User: The target is a DUF4406 domain-containing protein from a Chloroflexota bacterium.

Target: MKRVYLATPITSVPETQRQTIVRWCHWYIQNALADKDVFCPAIEYDTRWANGPAQTEDDLIAIRDRSWAKLDSSDELHVLHPDLSTNAAIEFGYAMGLNLEKVVVIAFAEWLKGTLKNYRLRLLMHKSTVEFKSHSLAELGLVSTNH

Starting minibinder: SEEEKLEAFAEKAFSMTLEELEELFEKWRRENPDDPDLWDYLVIFGFAYGYFRVRRRRRRRRRRRRRRR

Predicted starting complex, target first:
């Protein structure tokens, strides 16, 4: 069974966007990663990732170290909107440096406007194994009137 | 050009130890907090770190059988 790290923005986005991301994560695991062993920080950790104060450099290093331990043992990284999270951007780079067998970058169609400008560096990394996907939240039925 | 600058940074990162990489990144971040290319440097930092983890493990096993010069 392949092991997948599913990386997303968590504390770097407004609460409504984080809730949308968590709902998408559940859908993606069930529908795209159903046959895989998935670690997803957005689901694994409490919705209280953000403790109110801005994160320090030490906090970011600790999060990085925990994430890198999981990535070290992963076969694939799937990362949503690495343009919206410092940690997601680093995790994207780390997975490419580890030469994981698959790296997938995902963007929501409704959130696309900043995303593509941040991926030009993959050409400098010379990785042809990076896949890109776009998902429409509206088409997936993940935009809820109850939230 | 911007691409040449980023490529030079990546080349330099591959010549450094992990401690040197962390120091370079933290110094750069403090000096350039509003740089629009911040995310590009974050990606390069992550890449260099992962690349060295894989290479260091492989080279240590091979070098146990030979003396380094």
């Amino acid at each position: 069974m392949k092991r997948v790290y599913l990386a997303t923005p968590i504390t770097s986005v407004p609460e409504t966007q984080r809730q949308t991301i968590v709902r998408w994560c559940h859908w993606y695991i069930q529908n795209a990663l159903a046959d895989k062993d998935v670690f997803c920080p957005a689901i694994e950790y409490d919705t209280r990732w953000a403790n109110g104060p801005a994160q320090t450099e030490d906090d970011l290093i600790a999060i990085r170290d925990r994430s890198w331990a999981k990535l070290d043992s992963s076969d694939e990284l799937h990362v949503l909107h690495p343009d919206l999270s410092t940690n997601a951007a680093i995790e994207f780079g780390y997975a490419m440096g580890l030469n994981l067998e698959k790296v997938v970058v995902i963007a929501f169609a409704e959130w696309l406007k900043g995303t593509l400008k941040n991926y030009r560096l993959r050409l400098l990394m010379h990785k042809s194994t990076v896949e890109f996907k776009s998902h429409s939240l509206a088409e997936l039925g993940l935009v809820s009137t109850n939230h | 050009s911007e691409e040449e600058k980023l490529e030079a940074f990546a080349e330099k990162a591959f010549s450094m130890t992990l401690e040197e990489l962390e120091e370079l990144f933290e110094k750069w971040r403090r000096e350039n907090p509003d740089d629009p290319d911040l995310w590009d440097y974050l990606v390069i930092f992550g890449f260099a770190y992962g690349y060295f983890r894989v290479r260091r493990r492989r080279r240590r096993r091979r070098r146990r059988r030979r003396r380094r010069r």

Expert: Every structure and binding outcome here is predicted, not measured.

User: Binder Leu42 rests on target Thr86, Ala89 and Ile90, while Phe45 grazes target Ile90, and Tyr51 target Gly97 and Leu98. What are Leu42→Ile, Phe45→Pro and Tyr51→Asn likely to do to binding?

Expert: Likely diminish it. No reliable binding mode emerges. Proline may disrupt the binder's third helix, though its effect isn't isolated.

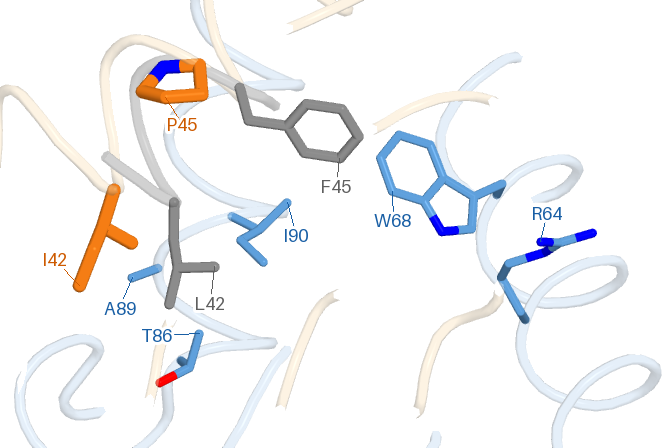
Leu42→Ile and Phe45→Pro near target Thr86 and Ile90, with old side chains gray, new ones orange and target residues blue. Here and below, any dashes link polar atoms that lie close in one sampled model; the text follows the consensus of the predictions, so the two can differ.

User: Trp39 touches target Ala89, and Val54 target Leu98. Does the Trp39→Leu, Val54→Lys mutant bind less or more avidly than the current lead, still the starting design?

Expert: About equally, as predicted. The binder shifts, Leu39 meets target Asp83 and Thr86, and Lys54 hydrogen-bonds to target Leu98's backbone, perhaps an even trade.

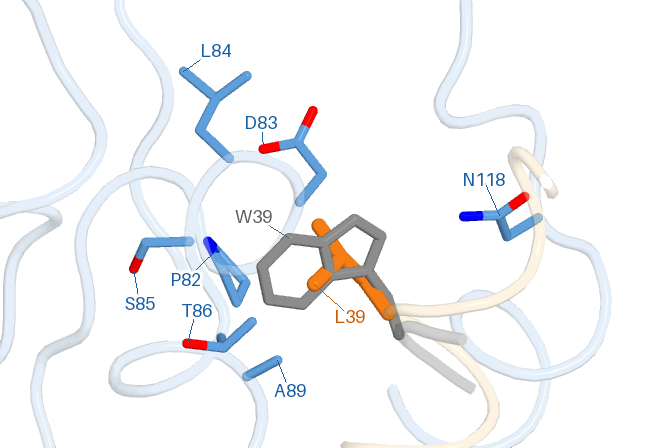
Trp39→Leu near target Asp83, Thr86 and Ala89.

User: Phe45 only brushes target Ile90. Is binding better with Phe45→Tyr?

Expert: No, about the same in the prediction. The binder repositions and Tyr45 finds no lasting partner, suggesting this ring contributes little directly.

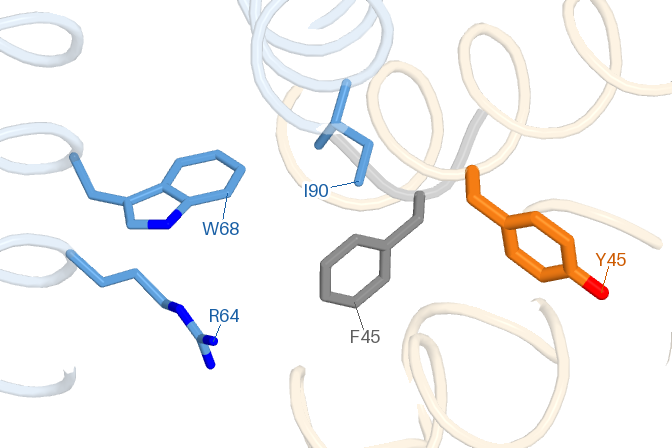
Phe45→Tyr near target Trp68 and Ile90.

User: Glu26 has no stable target contact, while Leu42 covers target Thr86, Ala89 and Ile90. Would Glu26→Leu with Leu42→Lys strengthen the grip?

Expert: No, modelled binding stays roughly where it was. Lys42 keeps only target Thr86, but the binder moves and its Arg58 hydrogen-bonds to target Gly97's backbone, possibly compensating.

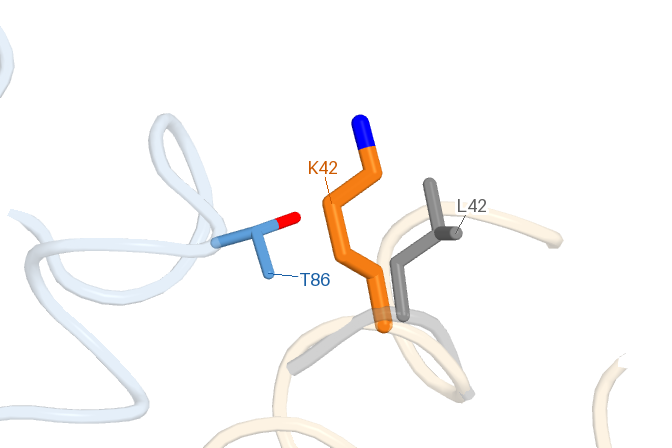
Leu42→Lys near target Thr86, with the old binder overlaid on the new pose.

User: Phe47 lies against target Gly93, Met96 and Gly97, and Tyr49 against target Trp68 and Tyr94. True or false: Phe47→Tyr with Tyr49→Phe would boost affinity.

Expert: False; predicted affinity stays level. Despite a shift in pose, both rings keep their partners, probably because their shapes change little.

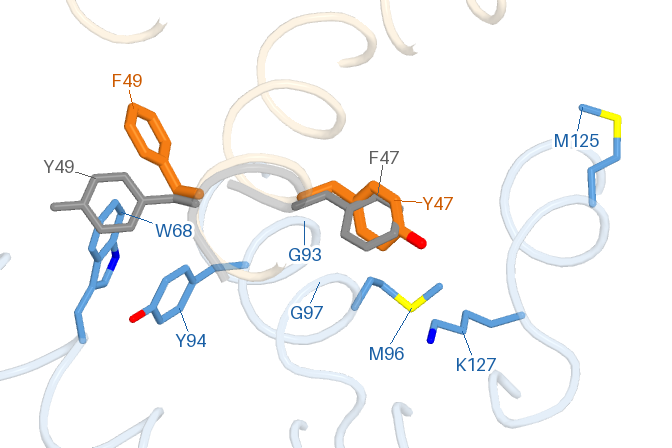
Phe47→Tyr and Tyr49→Phe near target Trp68, Tyr94 and Met96.

User: Phe47 covers target Gly93, and Arg53 salt-bridges to target Asp72 and touches Tyr94. True or false: the Phe47→Leu, Arg53→Leu mutant would outperform the current lead.

Expert: False, it is expected to underperform, with no dependable placement. Losing the flat ring, the charge pair or both could be responsible.

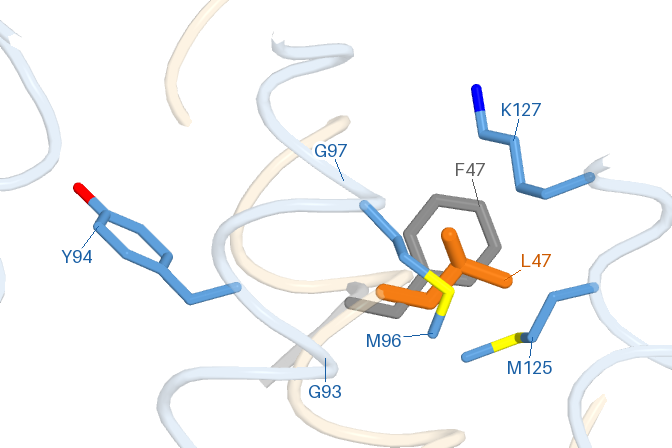
Phe47→Leu near target Gly93 and Met96, with the mutant overlaid on the earlier pose.

User: Trp39, Leu42 and Val43 surround target Ala89, with Val43 also meeting target Phe92. What are Trp39→Leu, Leu42→Met and Val43→Thr likely to do to binding?

Expert: Likely enhance it, making this the current lead. Leu39 contacts target Asp83, Thr86 and Ala89, and Met42 target Thr86 and Ile90. Thr43 meets target Phe92 and Leu121 and hydrogen-bonds to Asn118 and the Ala89 backbone, while binder Glu2 pairs with target Arg120. Threonine offers a hydroxyl on a valine-sized frame, which may suit this partly polar patch, but the three substitutions share the credit.

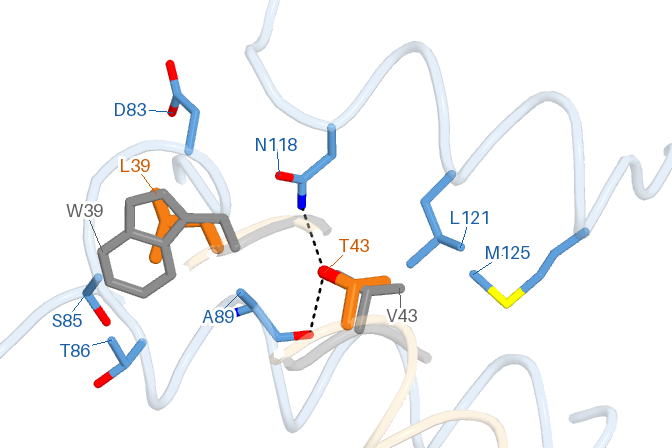
Trp39→Leu and Val43→Thr near target Asp83, Ala89 and Asn118.

User: Tyr51 skims target Gly97 and Leu98. Does the Tyr51→Lys mutant bind less or more avidly than the current lead?

Expert: More avidly, by prediction, so it carries forward. Lys51 grazes target Gly97 and binder Asp40 reaches target Asn118, while the Glu2 salt bridge and Thr43's contacts with target Asn118 and Leu121 disappear. These changes don't readily explain the gain.

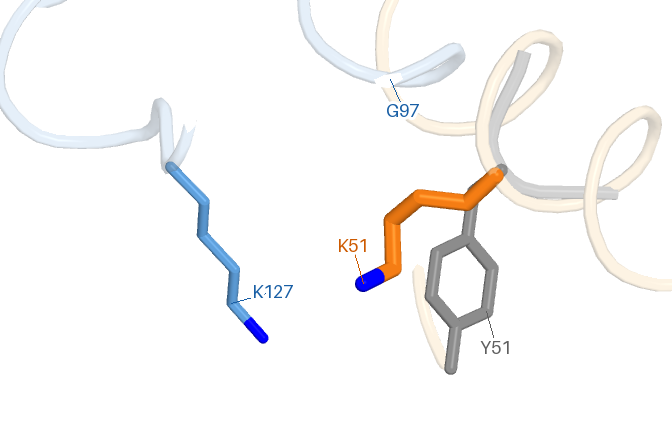
Tyr51→Lys near target Gly97 and Lys127.

User: Glu2 now lacks a steady partner, and Asp40 touches target Asn118. Is binding better with Glu2→Tyr and Asp40→Thr?

Expert: No, it is predicted to be far worse, although Tyr2 meets target Arg120 and Thr40 target Leu121. Removing two negative charges near target Lys117 and Arg120 may be costly.

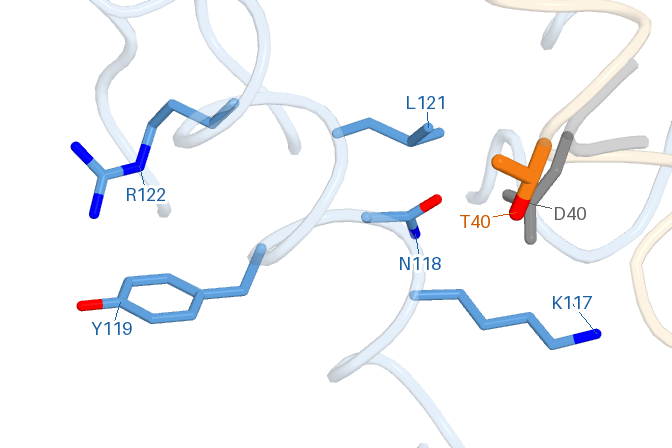
Asp40→Thr near target Lys117, Asn118 and Leu121.

User: Asp40 sits against target Asn118, and Gly46 shares a backbone hydrogen bond with target Tyr94. Would Asp40→Trp with Gly46→Tyr strengthen the grip?

Expert: No, the modelled grip weakens greatly, and no convincing complex forms. Glycine probably lets the helices approach closely, though either bulky replacement could interfere.

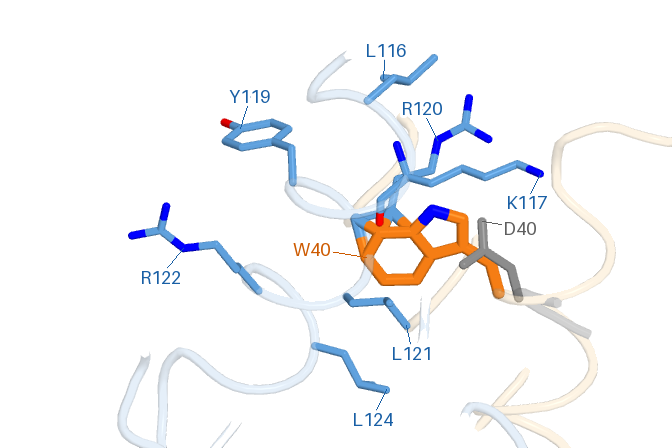
Asp40→Trp near target Lys117, Arg120 and Leu121.

User: Ile44 has no consistent target contact, while Gly46 meets target Tyr94. True or false: Ile44→Phe with Gly46→Ile would boost affinity.

Expert: False; computed affinity falls steeply. Placement is again uncertain, consistent with binder position 46 lacking room for a large side chain.

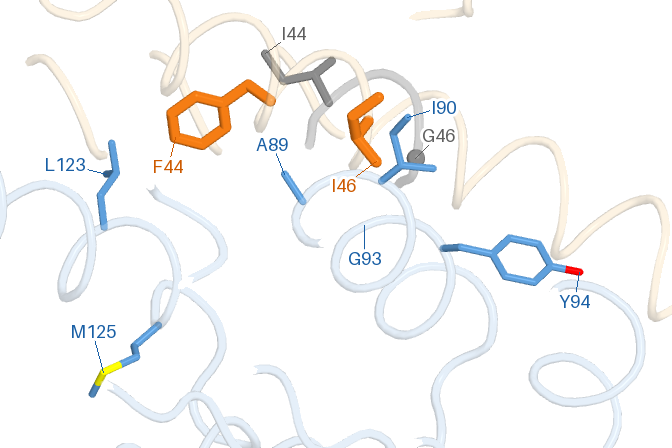
Gly46→Ile and Ile44→Phe near target Gly93, Tyr94 and Met125.

User: Ala10, in the first helix, has no regular target partner. True or false: the Ala10→Lys mutant would outperform the current lead.

Expert: False, it is predicted to underperform. Lys10 hydrogen-bonds to target Leu124's backbone and Thr43 regains target Leu121, but Asp40 loses target Asn118, possibly the more valuable contact.

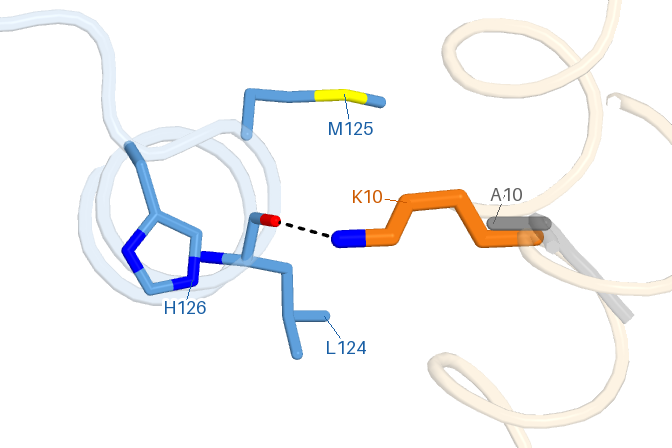
Ala10→Lys near target Leu124 and Met125.

User: Pro36, in a binder loop, makes no steady contact, and Arg57 brushes target Asp72 and Leu98. What are Pro36→Lys and Arg57→Val likely to do to binding?

Expert: Likely diminish it. Neither new residue engages the target, though Thr43 recovers its bond to target Asn118. A looser loop or less attraction to target Asp72 might explain it.

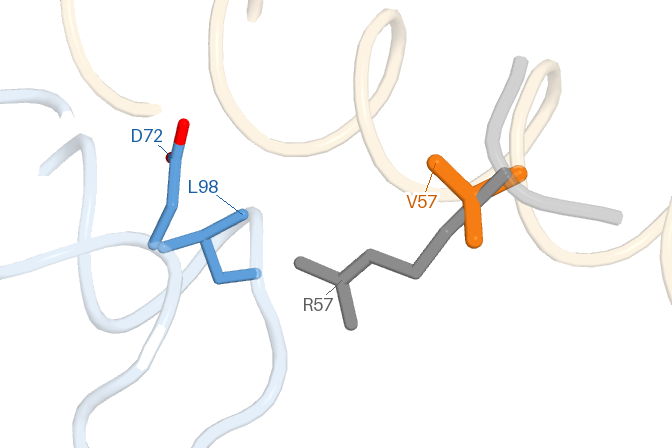
Arg57→Val near target Asp72 and Leu98.

User: Phe47 still covers target Gly93, Met96 and Gly97, and Tyr49 target Trp68 and Tyr94. Does the current lead bind less or more avidly with Phe47→Tyr and Tyr49→Phe?

Expert: More avidly in this prediction, and both are kept. The rings retain their partners, Thr43 bonds to target Asn118, and Arg53 leaves target Tyr94. The cause is unclear, but the same pair is neutral in the starting design, so context appears to matter.

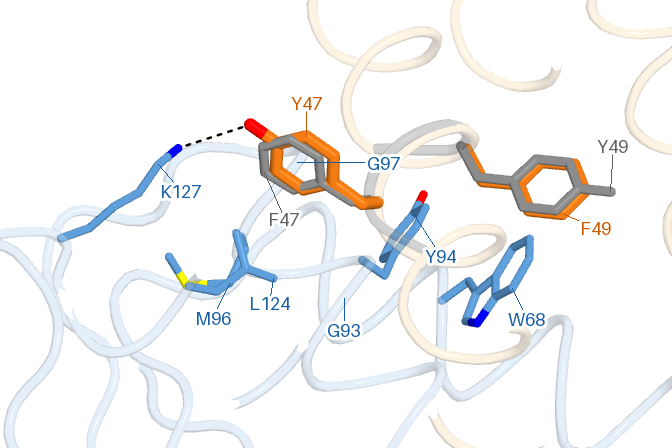
Phe47→Tyr and Tyr49→Phe near target Trp68, Gly93 and Tyr94.

User: Thr43 touches target Phe92 and bonds to Asn118, while Phe49 meets target Trp68 and Tyr94. Is binding better with Thr43→Ile and Phe49→Tyr?

Expert: No, worse as modelled. Tyr49 keeps the same partners, and Ile43 contacts target Ala89, Phe92, Arg120 and Leu121. The extra packing may not repay the lost hydrogen bond, though reverting position 49 could also matter.

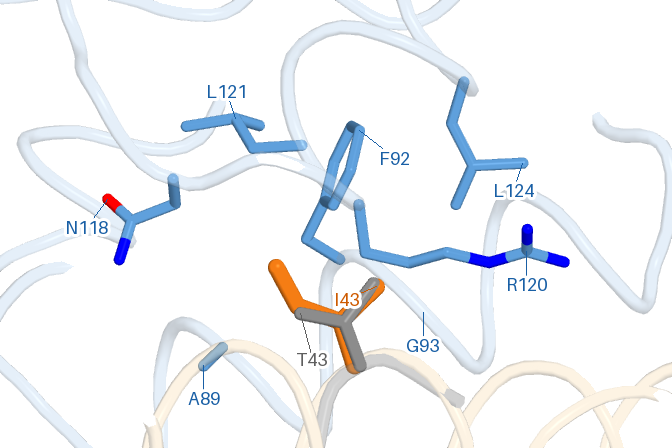
Thr43→Ile near target Phe92, Asn118 and Leu121.

User: Gly46 adjoins target Tyr94, and Val54 rests on target Leu98. Would Gly46→Tyr with Val54→Ile strengthen the grip?

Expert: No, the predicted grip is far weaker, with no trustworthy pose. Every mutant replacing Gly46 fares this way, suggesting crowding, although none changes it alone.

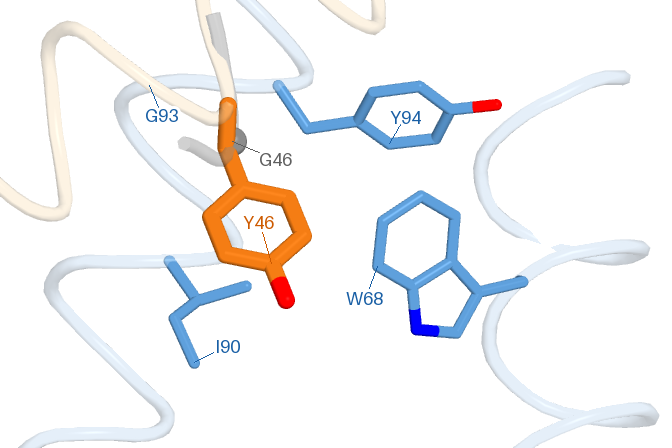
Gly46→Tyr near target Ile90, Gly93 and Tyr94.

User: Arg30, in the second helix, has no lasting target contact, and Leu38 touches target Thr86. True or false: Arg30→Lys with Leu38→Phe would boost affinity.

Expert: True, computed affinity rises, and this becomes the current lead. Lys30 remains unengaged, Phe38 keeps target Thr86, and Asp40 gains a hydrogen bond to target Asn118's backbone. The ring may seat this end of the third helix better, but its contribution isn't isolated.

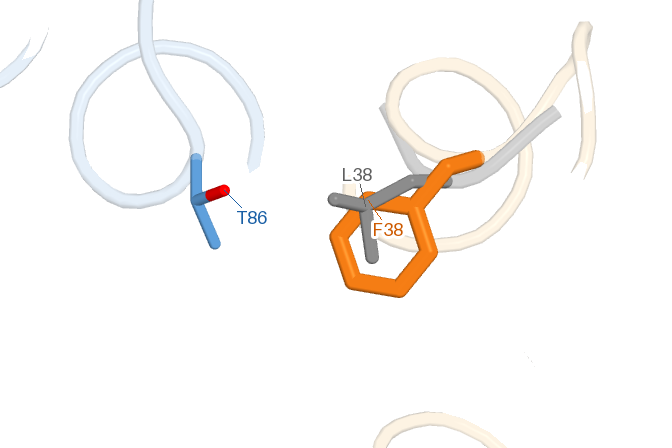
Leu38→Phe near target Thr86.

User: Leu39 nestles against target Asp83 through Thr86 and Ala89, and Phe49 against target Trp68 and Tyr94. True or false: the Leu39→Ile, Phe49→Leu mutant would outperform the current lead.

Expert: False, it is expected to fall far behind. Ile39 keeps only target Asp83 and Ser85, while Leu49 retains its partners. Branching nearer the backbone may fit the target loop poorly, and losing aromatic packing may also hurt.

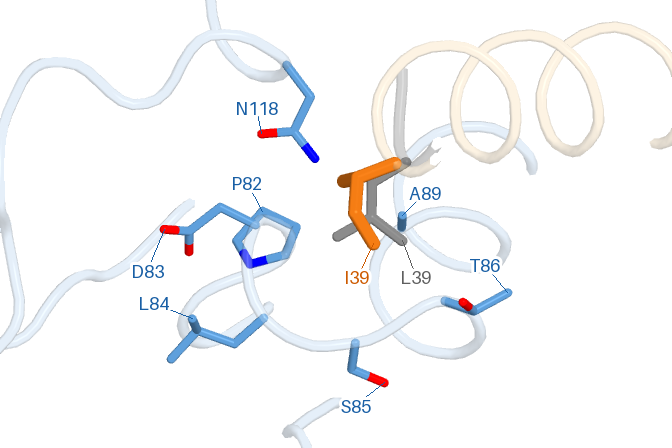
Leu39→Ile near target Asp83, Ser85 and Thr86.

User: Arg53 salt-bridges to target Asp72 and leans on Leu98. What's Arg53→Met likely to do to binding?

Expert: Likely diminish it. Met53 meets target Tyr94 instead, and among other rearrangements, binder Asp40 loses a salt bridge to target Lys117. This lone substitution suggests that the positive charge matters.

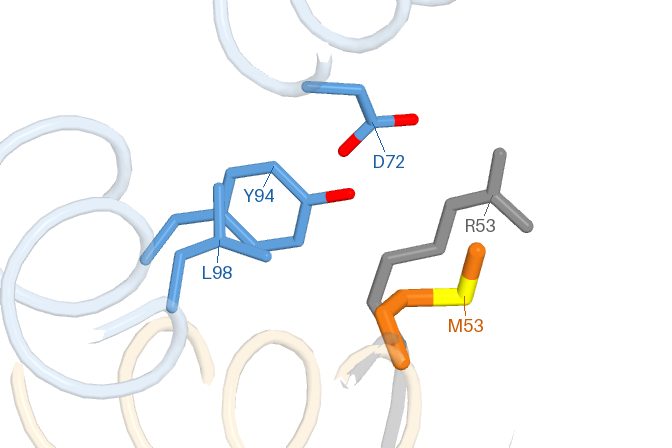
Arg53→Met near target Asp72, Tyr94 and Leu98.

User: Which design is best overall?

Expert: The current lead, predicted to bind far better than the start, with a confidently modelled interface. It carries Arg30→Lys, Leu38→Phe, Trp39→Leu, Leu42→Met, Val43→Thr, Phe47→Tyr, Tyr49→Phe and Tyr51→Lys.

Final sequence: SEEEKLEAFAEKAFSMTLEELEELFEKWRKENPDDPDFLDYMTIFGYAFGKFRVRRRRRRRRRRRRRRR

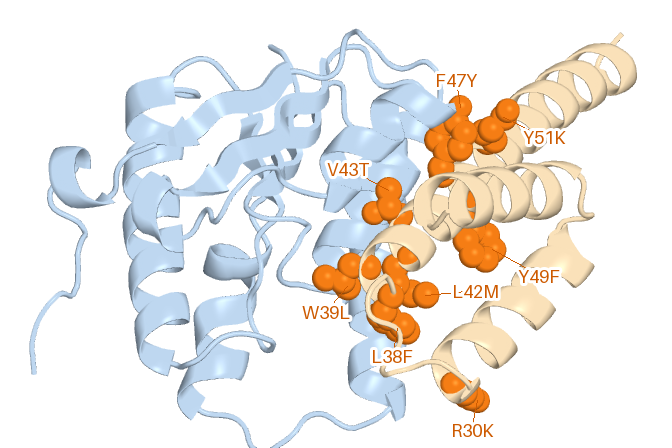
The final complex, with the target pale blue, the binder pale orange and substituted side chains as orange spheres.

User: What does this target want from a binder?

Expert: The predictions favor an interface carried by the binder's third helix, with Gly46 close against target Tyr94. Aromatic rings flank it, position 47 over target Gly93, Met96 and Gly97, and 49 against target Trp68 and Tyr94. Hydrophobic Phe38, Leu39 and Met42 gather around target Thr86, while small, polar Thr43 bonds to target Ala89 and Asn118. Complementary charges sit at either end, with Asp40 facing target Lys117, and Arg53 and Arg57 facing target Asp72.

Though mostly from combined substitutions, the predictions argue against bulk at binder position 46, proline within this helix, isoleucine at 39 or 43, leucine at 47 or 49, and removing those charges.